An isoleucine on an exposed β-strand, with a valine beside it and charged side chains around them both, marked the site on the target, an Activator of Hsp90 ATPase homologue 1/2-like C-terminal domain-containing protein from Actinomycetes. The binder was a helical miniprotein of 74 residues.

Target sequence: MPDILHRISIDAPSQRVHDLIASTDGIALWWTGRPLTGDHAVGSGFGVCFGDADKPAAVMEVLTDTPDHVVWRVIEGPDSWIDTRISFTLRPRDDGGTTLLFTHAGWQEAGEFMSGCSTNWGSYLTSLKTGAESGAFAAYPAGEISRWD

Starting binder: SPLSPKELLEEYQRELARMPRKGMDDAAVIDAYFRTKKKIKAEAKSSAEAEKYVSKATDAFRDMIREGKRLDAQ

Computed backbone of the complex, before any changes:
């Protein structure tokens, strides 16, 4: 099963990065650009919505939330996303920054949709990076580089 | 006394049946799913029983969300 992998260098403390990943307010800043439904707590979950859509594009279960590791399971969403896992690993650096290892794991096959998702994850992780460093987020729609026509 | 996993699934199905599909309250639907999942896991006597009833609750949850999306697209 192929995985999407990203490695991002962030010039901000890991606590700041964690706060943005492990909260619905934070996720709205770097990813969705609008309020989420639900909450980010282990054993619970949240829905992400984009633009003027009235329904979540995806619903995640929070499996892990520690200072250095956040894991979501996709409960509902695009068919290829269902039962995949999205994870963030935070490694503090000696210079006070954070190395972020991102995965979207468990895809059934590599294809054009997975490729587009990888591009958009790279864009939204850059939004997370610049947001954590300076408050300059680029959430949806600015962060949506690959579109689904 | 506590409800069995089967009874918890049935209660969830009744709760969903009372919720509107058009104009769905996403927060309520998501909350009901995760509450039910936690309760089934807590009351199941085995991993197999938990998996059986959690899977059925998950199917019902997915159907609810997808129906709401279908109705909004009309």
């Amino acid at each position: 099963m192929p995985d999407i992998l990203h490695r991002i260098s962030i010039d901000a403390p890991s606590q700041r990065v964690h706060d943005l990943i492990a909260s619905t307010d934070g996720i709205a800043l770097w990813w969705t650009g609008r309020p989420l439904t639900g909450d980010h707590a282990v054993g619970s979950g949240f829905g992400v919505c984009f633009g003027d859509a009235d329904k979540p594009a995806a619903v995640m279960e929070v499996l892990t939330d520690t200072p250095d590791h956040v894991v979501w399971r996709v409960i509902e969403g695009p068919d290829s996303w269902i039962d995949t896992r999205i994870s963030f690993t935070l490694r503090p650096r000696d210079d006070g920054g954070t190395t972020l290892l991102f995965t979207h794991a468990g895809w059934q096959e590599a294809g054009e949709f997975m490729s587009g998702c990888s591009t958009n994850w790279g864009s939204y992780l850059t939004s997370l990076k610049t947001g954590a460093e300076s408050g300059a987020f680029a959430a949806y729609p600015a962060g949506e580089i690959s579109r689904w026509d | 006394s506590p409800l069995s996993p089967k009874e918890l699934l049935e209660e969830y199905q009744r709760e969903l049946a009372r919720m509107p599909r058009k104009g769905m309250d996403d927060a309520a639907v998501i909350d009901a799913y995760f509450r039910t999942k936690k309760k089934i896991k807590a009351e199941a006597k085995s991993s197999a029983e938990a998996e059986k009833y959690v899977s059925k609750a998950t199917d019902a949850f997915r159907d609810m969300i997808r129906e709401g999306k279908r109705l909004d697209a009309q």

All structures and outcomes here were predicted by computation, and none was tested by experiment. The binder laid its second and third helices across that hydrophobic pair, target Ile75 and Val59. Each round introduced mutations into the template, meaning the best design so far, and was judged against it.

The first round put serine in place of Phe34, asparagine in place of Arg66 and glutamine in place of Asp72. On helix 2, Phe34 had rested against target Ser44, Gly45, Val59 and Glu61; on helix 3, Arg66 and Asp72 had formed salt bridges with target Glu76 and Lys55, respectively. The variant's predicted affinity came out far behind the template's, and it was dropped. No reliable binding arrangement emerged. Loss of the aromatic ring was a plausible cause, but the three effects could not be separated.

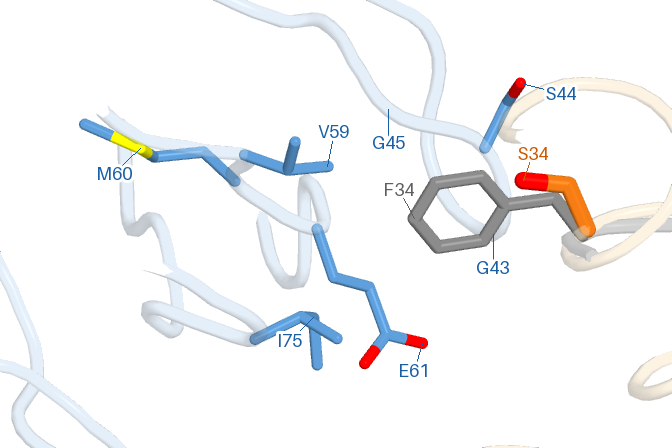
Serine (orange) in place of Phe34 (gray), with the variant laid onto the earlier pose near target Ser44, Gly45, Val59 and Glu61 (blue). Each close-up shows one of several predicted models, with close polar atoms joined by dashes; a bond that most other predictions lack is treated as absent in the text.

Round two put aspartate in place of Ser47 and threonine in place of Ala60, both helix 3 positions without lasting target contact. The pair was predicted to be affinity-enhancing and entered the template. Neither new residue engaged the target, and binder Asp72 ceased to pack against target Lys55, so the contacts did not explain the gain.

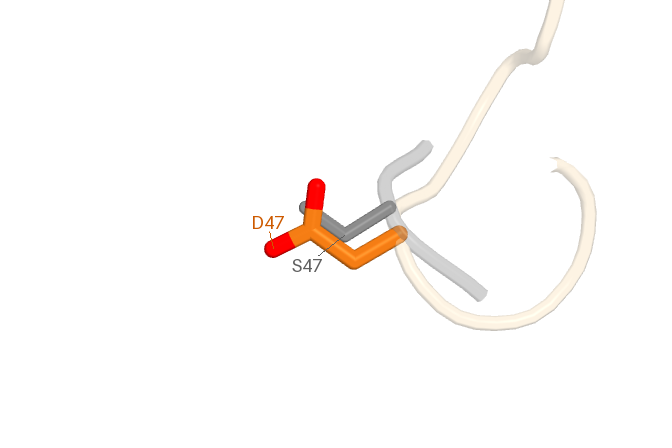
Aspartate in place of Ser47, with no target residue near enough to be drawn.

Round three tried threonine in place of Lys38, which lay on helix 2 against target Gly43. This mutation left modelled binding about as it was, and the template stood. Threonine only grazed Gly43, while binder Asp26 gained a salt bridge to target Lys55. The long lysine apparently contributed little that could not be made up.

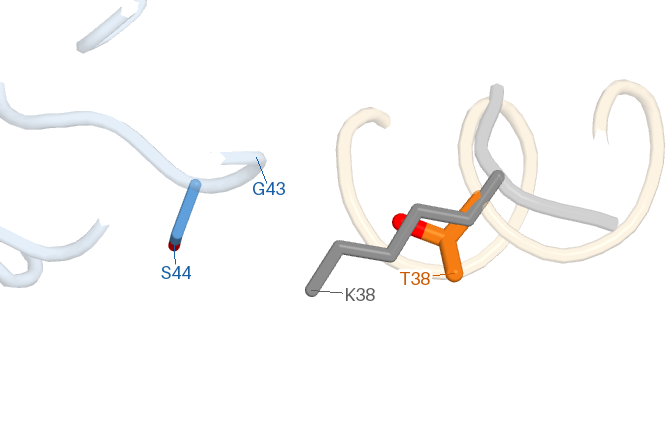
Threonine in place of Lys38, beside target Gly43 and Ser44.

Round four put histidine in place of Arg62. From helix 3, the arginine had hydrogen-bonded to the backbone of target Ile75, leaned on Glu76 and paired with Asp83. With histidine there, binding was expected to weaken sharply, and the mutation was discarded. The complex had no dependable geometry. Histidine, shorter and mostly uncharged, probably could not reproduce the arginine's polar interactions.

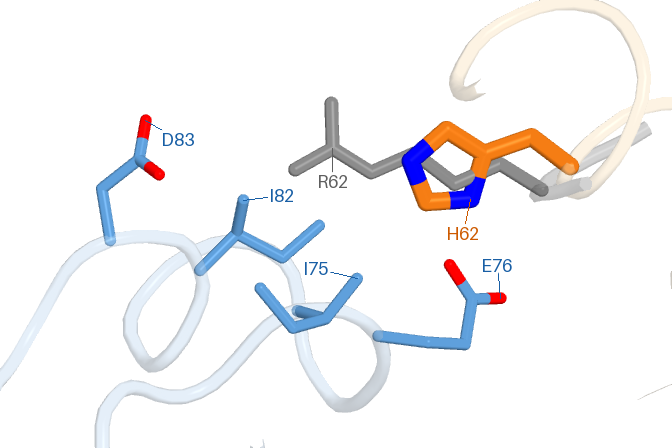
Histidine in place of Arg62, with target Ile75, Glu76 and Asp83.

Round five combined threonine in place of Met24, a loop residue lying against target Lys55, with tyrosine in place of Thr58, which just reached target Ile75 from helix 3. In computed affinity the variant fell far behind, leaving the template unchanged. Thr24 made no lasting contact, while Tyr58 met target Arg73 and Ile75 and hydrogen-bonded to Asp83. The whole binder shifted, taking its Asp26 away from target Pro56 and close to the like-charged Glu76. The bulky ring may have forced that move, although the loss of methionine could also have mattered.

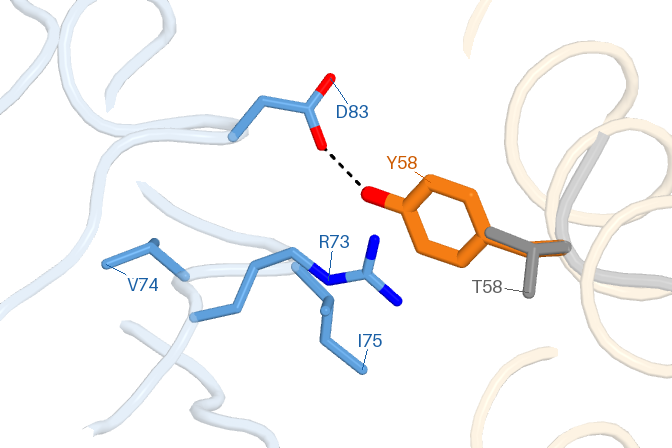
Tyrosine in place of Thr58, with the old binder laid onto the new pose near target Arg73, Ile75 and Asp83.

Round six introduced glutamate in place of Asp31, a helix 2 residue with no persistent partner on the target. The prediction classed it as affinity-enhancing, and it was carried forward. Glutamate found no partner either, and the interface offered no explanation.

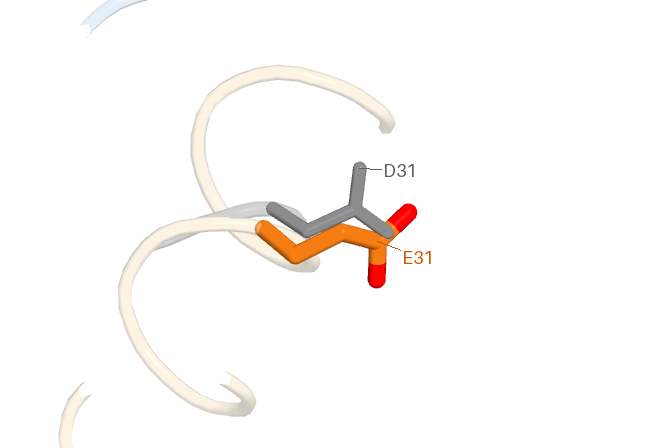
Glutamate in place of Asp31, with no target residue within drawing range.

Round seven put phenylalanine in place of Tyr33, whose ring extended from helix 2 onto target Ile75. The exchange left predicted binding essentially as before and was not retained. Phenylalanine covered Ile75 too, suggesting that the contact relied on the ring and had little use for the hydroxyl.

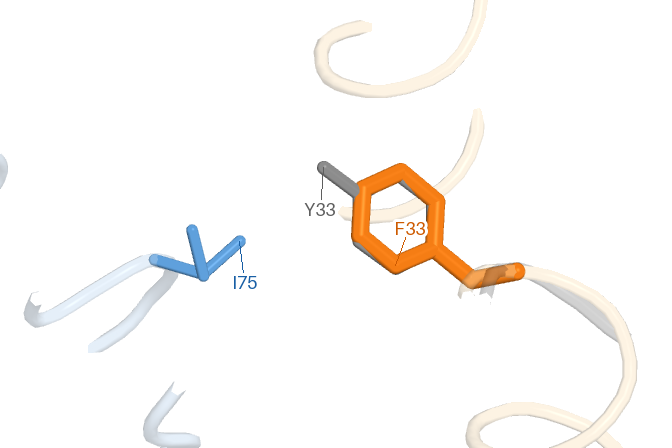
Phenylalanine in place of Tyr33, next to target Ile75.

Round eight put glutamate in place of Lys69, a helix 3 residue that ran alongside target Lys55 and hydrogen-bonded to the backbone of Pro56. With the charge reversed, binding was expected to weaken, so lysine stayed. Glutamate still touched Lys55 but lost the hydrogen bond. A carboxylate cannot donate to a backbone carbonyl, and it may also have been unwelcome at a site already rich in acids.

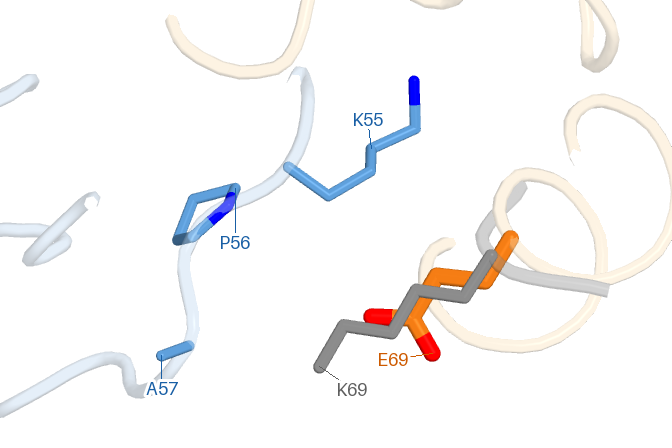
Glutamate in place of Lys69, with target Lys55, Pro56 and Ala57.

Round nine brought isoleucine in place of Arg62 and serine in place of Arg66. Arg62 had engaged target Ile75, Glu76 and Asp83, despite lying near the target's positive Arg73, and Arg66 had paired with Glu76. Predicted affinity came out far behind that of the template, which was kept. No convincing pose was found. Both mutations removed partners for target acids; the histidine result suggested that losing Arg62 could have been enough.

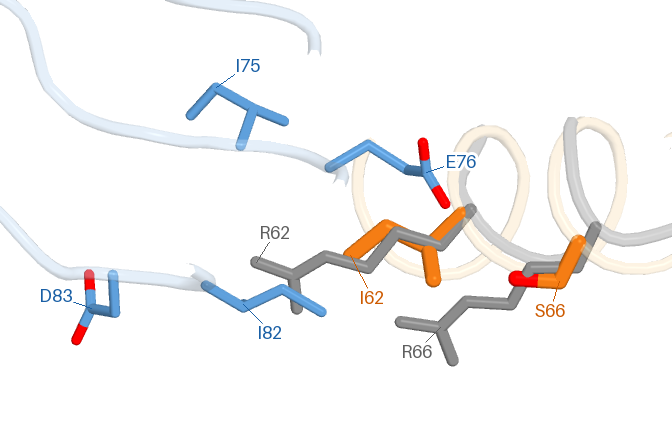
Isoleucine in place of Arg62 and serine in place of Arg66, with target Ile75, Glu76 and Asp83.

Round ten tried methionine in place of Ile65, which sat on helix 3 against target Glu76. The mutant was computed to be affinity-enhancing and became the template. Methionine settled on target Pro56 instead, perhaps because an unbranched, flexible chain could reach that nonpolar ring. Binder Asp26 gained a salt bridge with target Lys55, while binder Lys69 lost its backbone hydrogen bond, which therefore seemed dispensable in this setting.

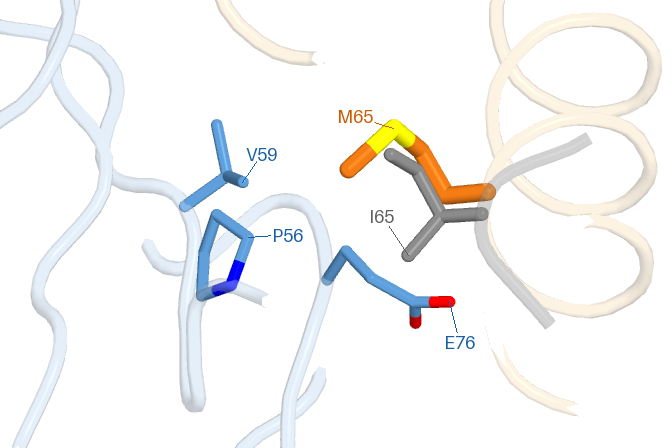
Methionine in place of Ile65, among target Pro56, Val59 and Glu76.

Round eleven put arginine in place of both Tyr33 and Met65, the residues covering target Ile75 and Pro56. Together the mutations greatly weakened modelled binding, and neither was kept. The binder could not be placed with confidence. Setting charged groups on nonpolar surfaces probably cost hydration without repaying it, though the share of each position remained unknown.

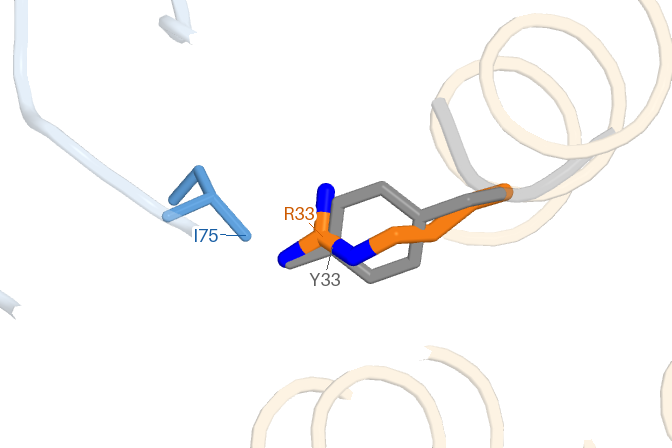
Arginine in place of Tyr33, with the variant laid onto the earlier pose beside target Ile75.

Round twelve put asparagine in place of Ile30, which pressed on target Val59 from helix 2. On this substitution, the hold on the target was expected to loosen greatly, and the template stood. Asparagine left Val59 and hydrogen-bonded to target Thr37, and binder Lys41 gained a salt bridge with target Glu61. These polar additions apparently could not replace the hydrophobic packing.

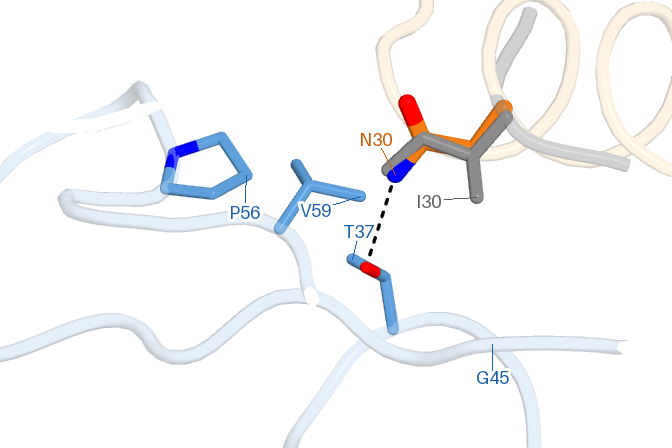
Asparagine in place of Ile30, with target Thr37 and Val59.

Round thirteen returned to the same contact with target Val59, with threonine in place of Ile30. Its predicted affinity came out behind, and isoleucine remained. Threonine only brushed Val59, while binder Ala27 met target Thr37. Branched like isoleucine but smaller and more polar, threonine probably preserved a little of the fit, consistent with a milder loss than asparagine caused.

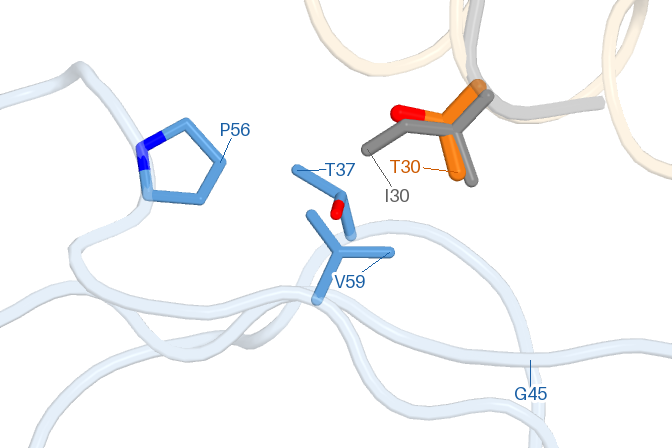
Threonine in place of Ile30, with target Thr37 and Val59.

Round fourteen put isoleucine in place of Phe61, the helix 3 ring spanning target Val59 and Ile75. It was predicted to be affinity-reducing and was set aside. The new side chain scarcely reached Ile75 and lost Val59. Elsewhere, binder Ala27 and Met65 met target Thr37 and Val59, respectively, and binder Arg66 paired with target Asp79. Hydrophobicity alone seemed insufficient without the breadth of the ring.

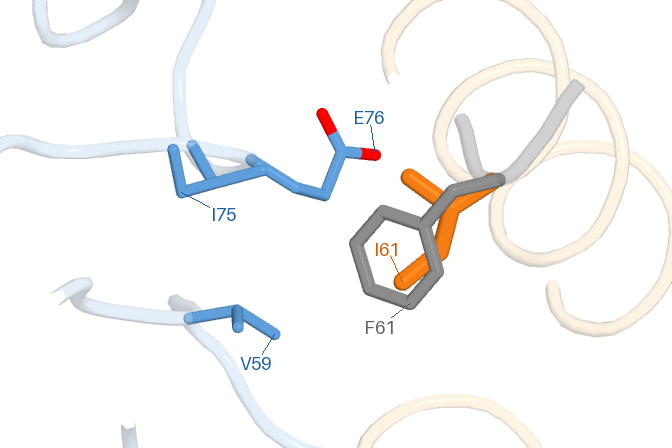
Isoleucine in place of Phe61, with target Val59, Ile75 and Glu76.

Round fifteen put tyrosine in place of Asp26, alanine in place of Lys41 and leucine in place of Ala57. On helix 2, Asp26 had touched target Pro56 and formed a salt bridge with Lys55, and Lys41 had skimmed target Glu61; Ala57, on helix 3, had no stable contact. The mutations strengthened predicted binding and all joined the template. Tyr26 lay against Lys55 and Pro56, while Ala41 and Leu57 made no lasting contact. Binder Ala27, Lys38 and Met65 gained packing with target Thr37, Ser44 and Glu76, respectively, whereas binder Arg66 and Asp72 lost their salt bridges. An aromatic face may have suited the proline and the lysine's hydrocarbon stem, and alanine and leucine both favor helices, but no single mutation could be credited.

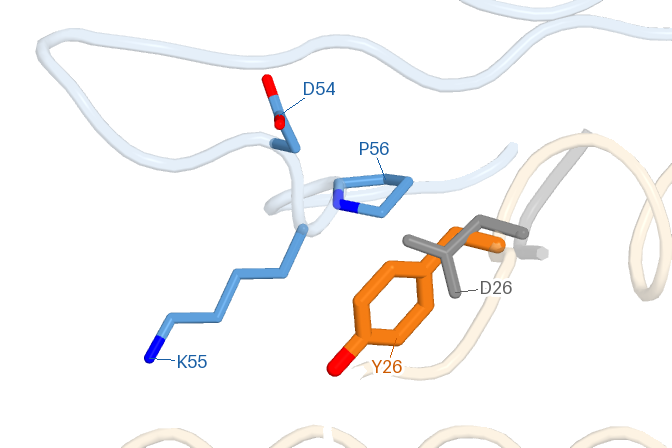
Tyrosine in place of Asp26, with target Asp54, Lys55 and Pro56.

Round sixteen put glutamate in place of Gln13, alanine in place of Lys37 and arginine in place of Asp47. Lys37, on helix 2, had formed a salt bridge with target Glu61 near target Arg73; Gln13 on helix 1 and Asp47 on helix 3 had no regular partners. With these applied, binding was expected to weaken severely, and the template was retained. No trustworthy pose remained. The missing salt bridge was the most direct suspect, although the other charge changes could have contributed.

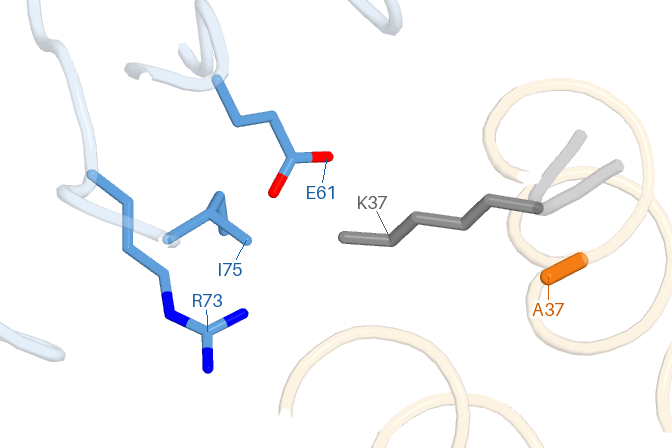
Alanine in place of Lys37, with the variant laid onto the earlier pose near target Glu61, Arg73 and Ile75.

The best design was thus the template from round fifteen, carrying Tyr26, Glu31, Ala41, Asp47, Leu57, Thr60 and Met65. Its predicted binding was far better than that of the starting binder, and its interface was modelled with confidence.

Final binder: SPLSPKELLEEYQRELARMPRKGMDYAAVIEAYFRTKKKIAAEAKSDAEAEKYVSKLTDTFRDMMREGKRLDAQ

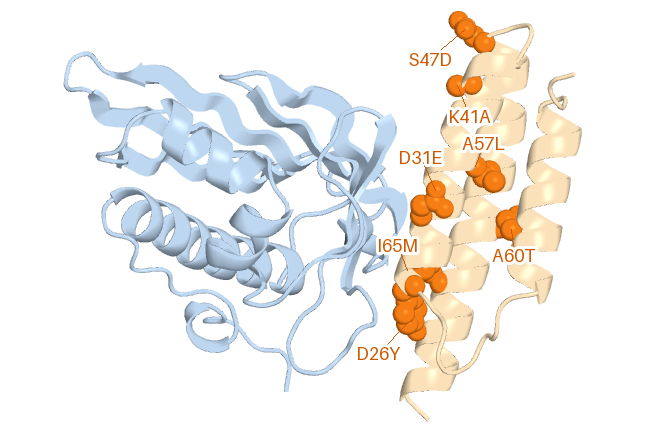
The final complex, with the target pale blue, the binder pale orange and side chains that differ from the start as orange spheres.

The predictions favored a binder that covered target Val59 and Ile75 with substantial nonpolar side chains: isoleucine at binder position 30, phenylalanine at 61, either tyrosine or phenylalanine at 33 and, on less direct evidence, phenylalanine at 34. Around this center they favored long, positive side chains facing the target's acids. Binder Arg62, paired with target Asp83, was the clearest case, followed by Lys69, which in the final complex reached both target Glu76 and the Pro56 backbone; Lys37, opposite target Glu61, was implicated only in combination. Toward the target's Lys55–Pro56 loop they favored methionine at 65 and possibly tyrosine at 26, while position 38 tolerated threonine. They disfavored smaller or polar residues over the hydrophobic center, replacement of Arg62, an acid at 69 and perhaps added bulk at 58. New hydrogen bonds and salt bridges did not rescue variants whose central packing or pose had been disturbed.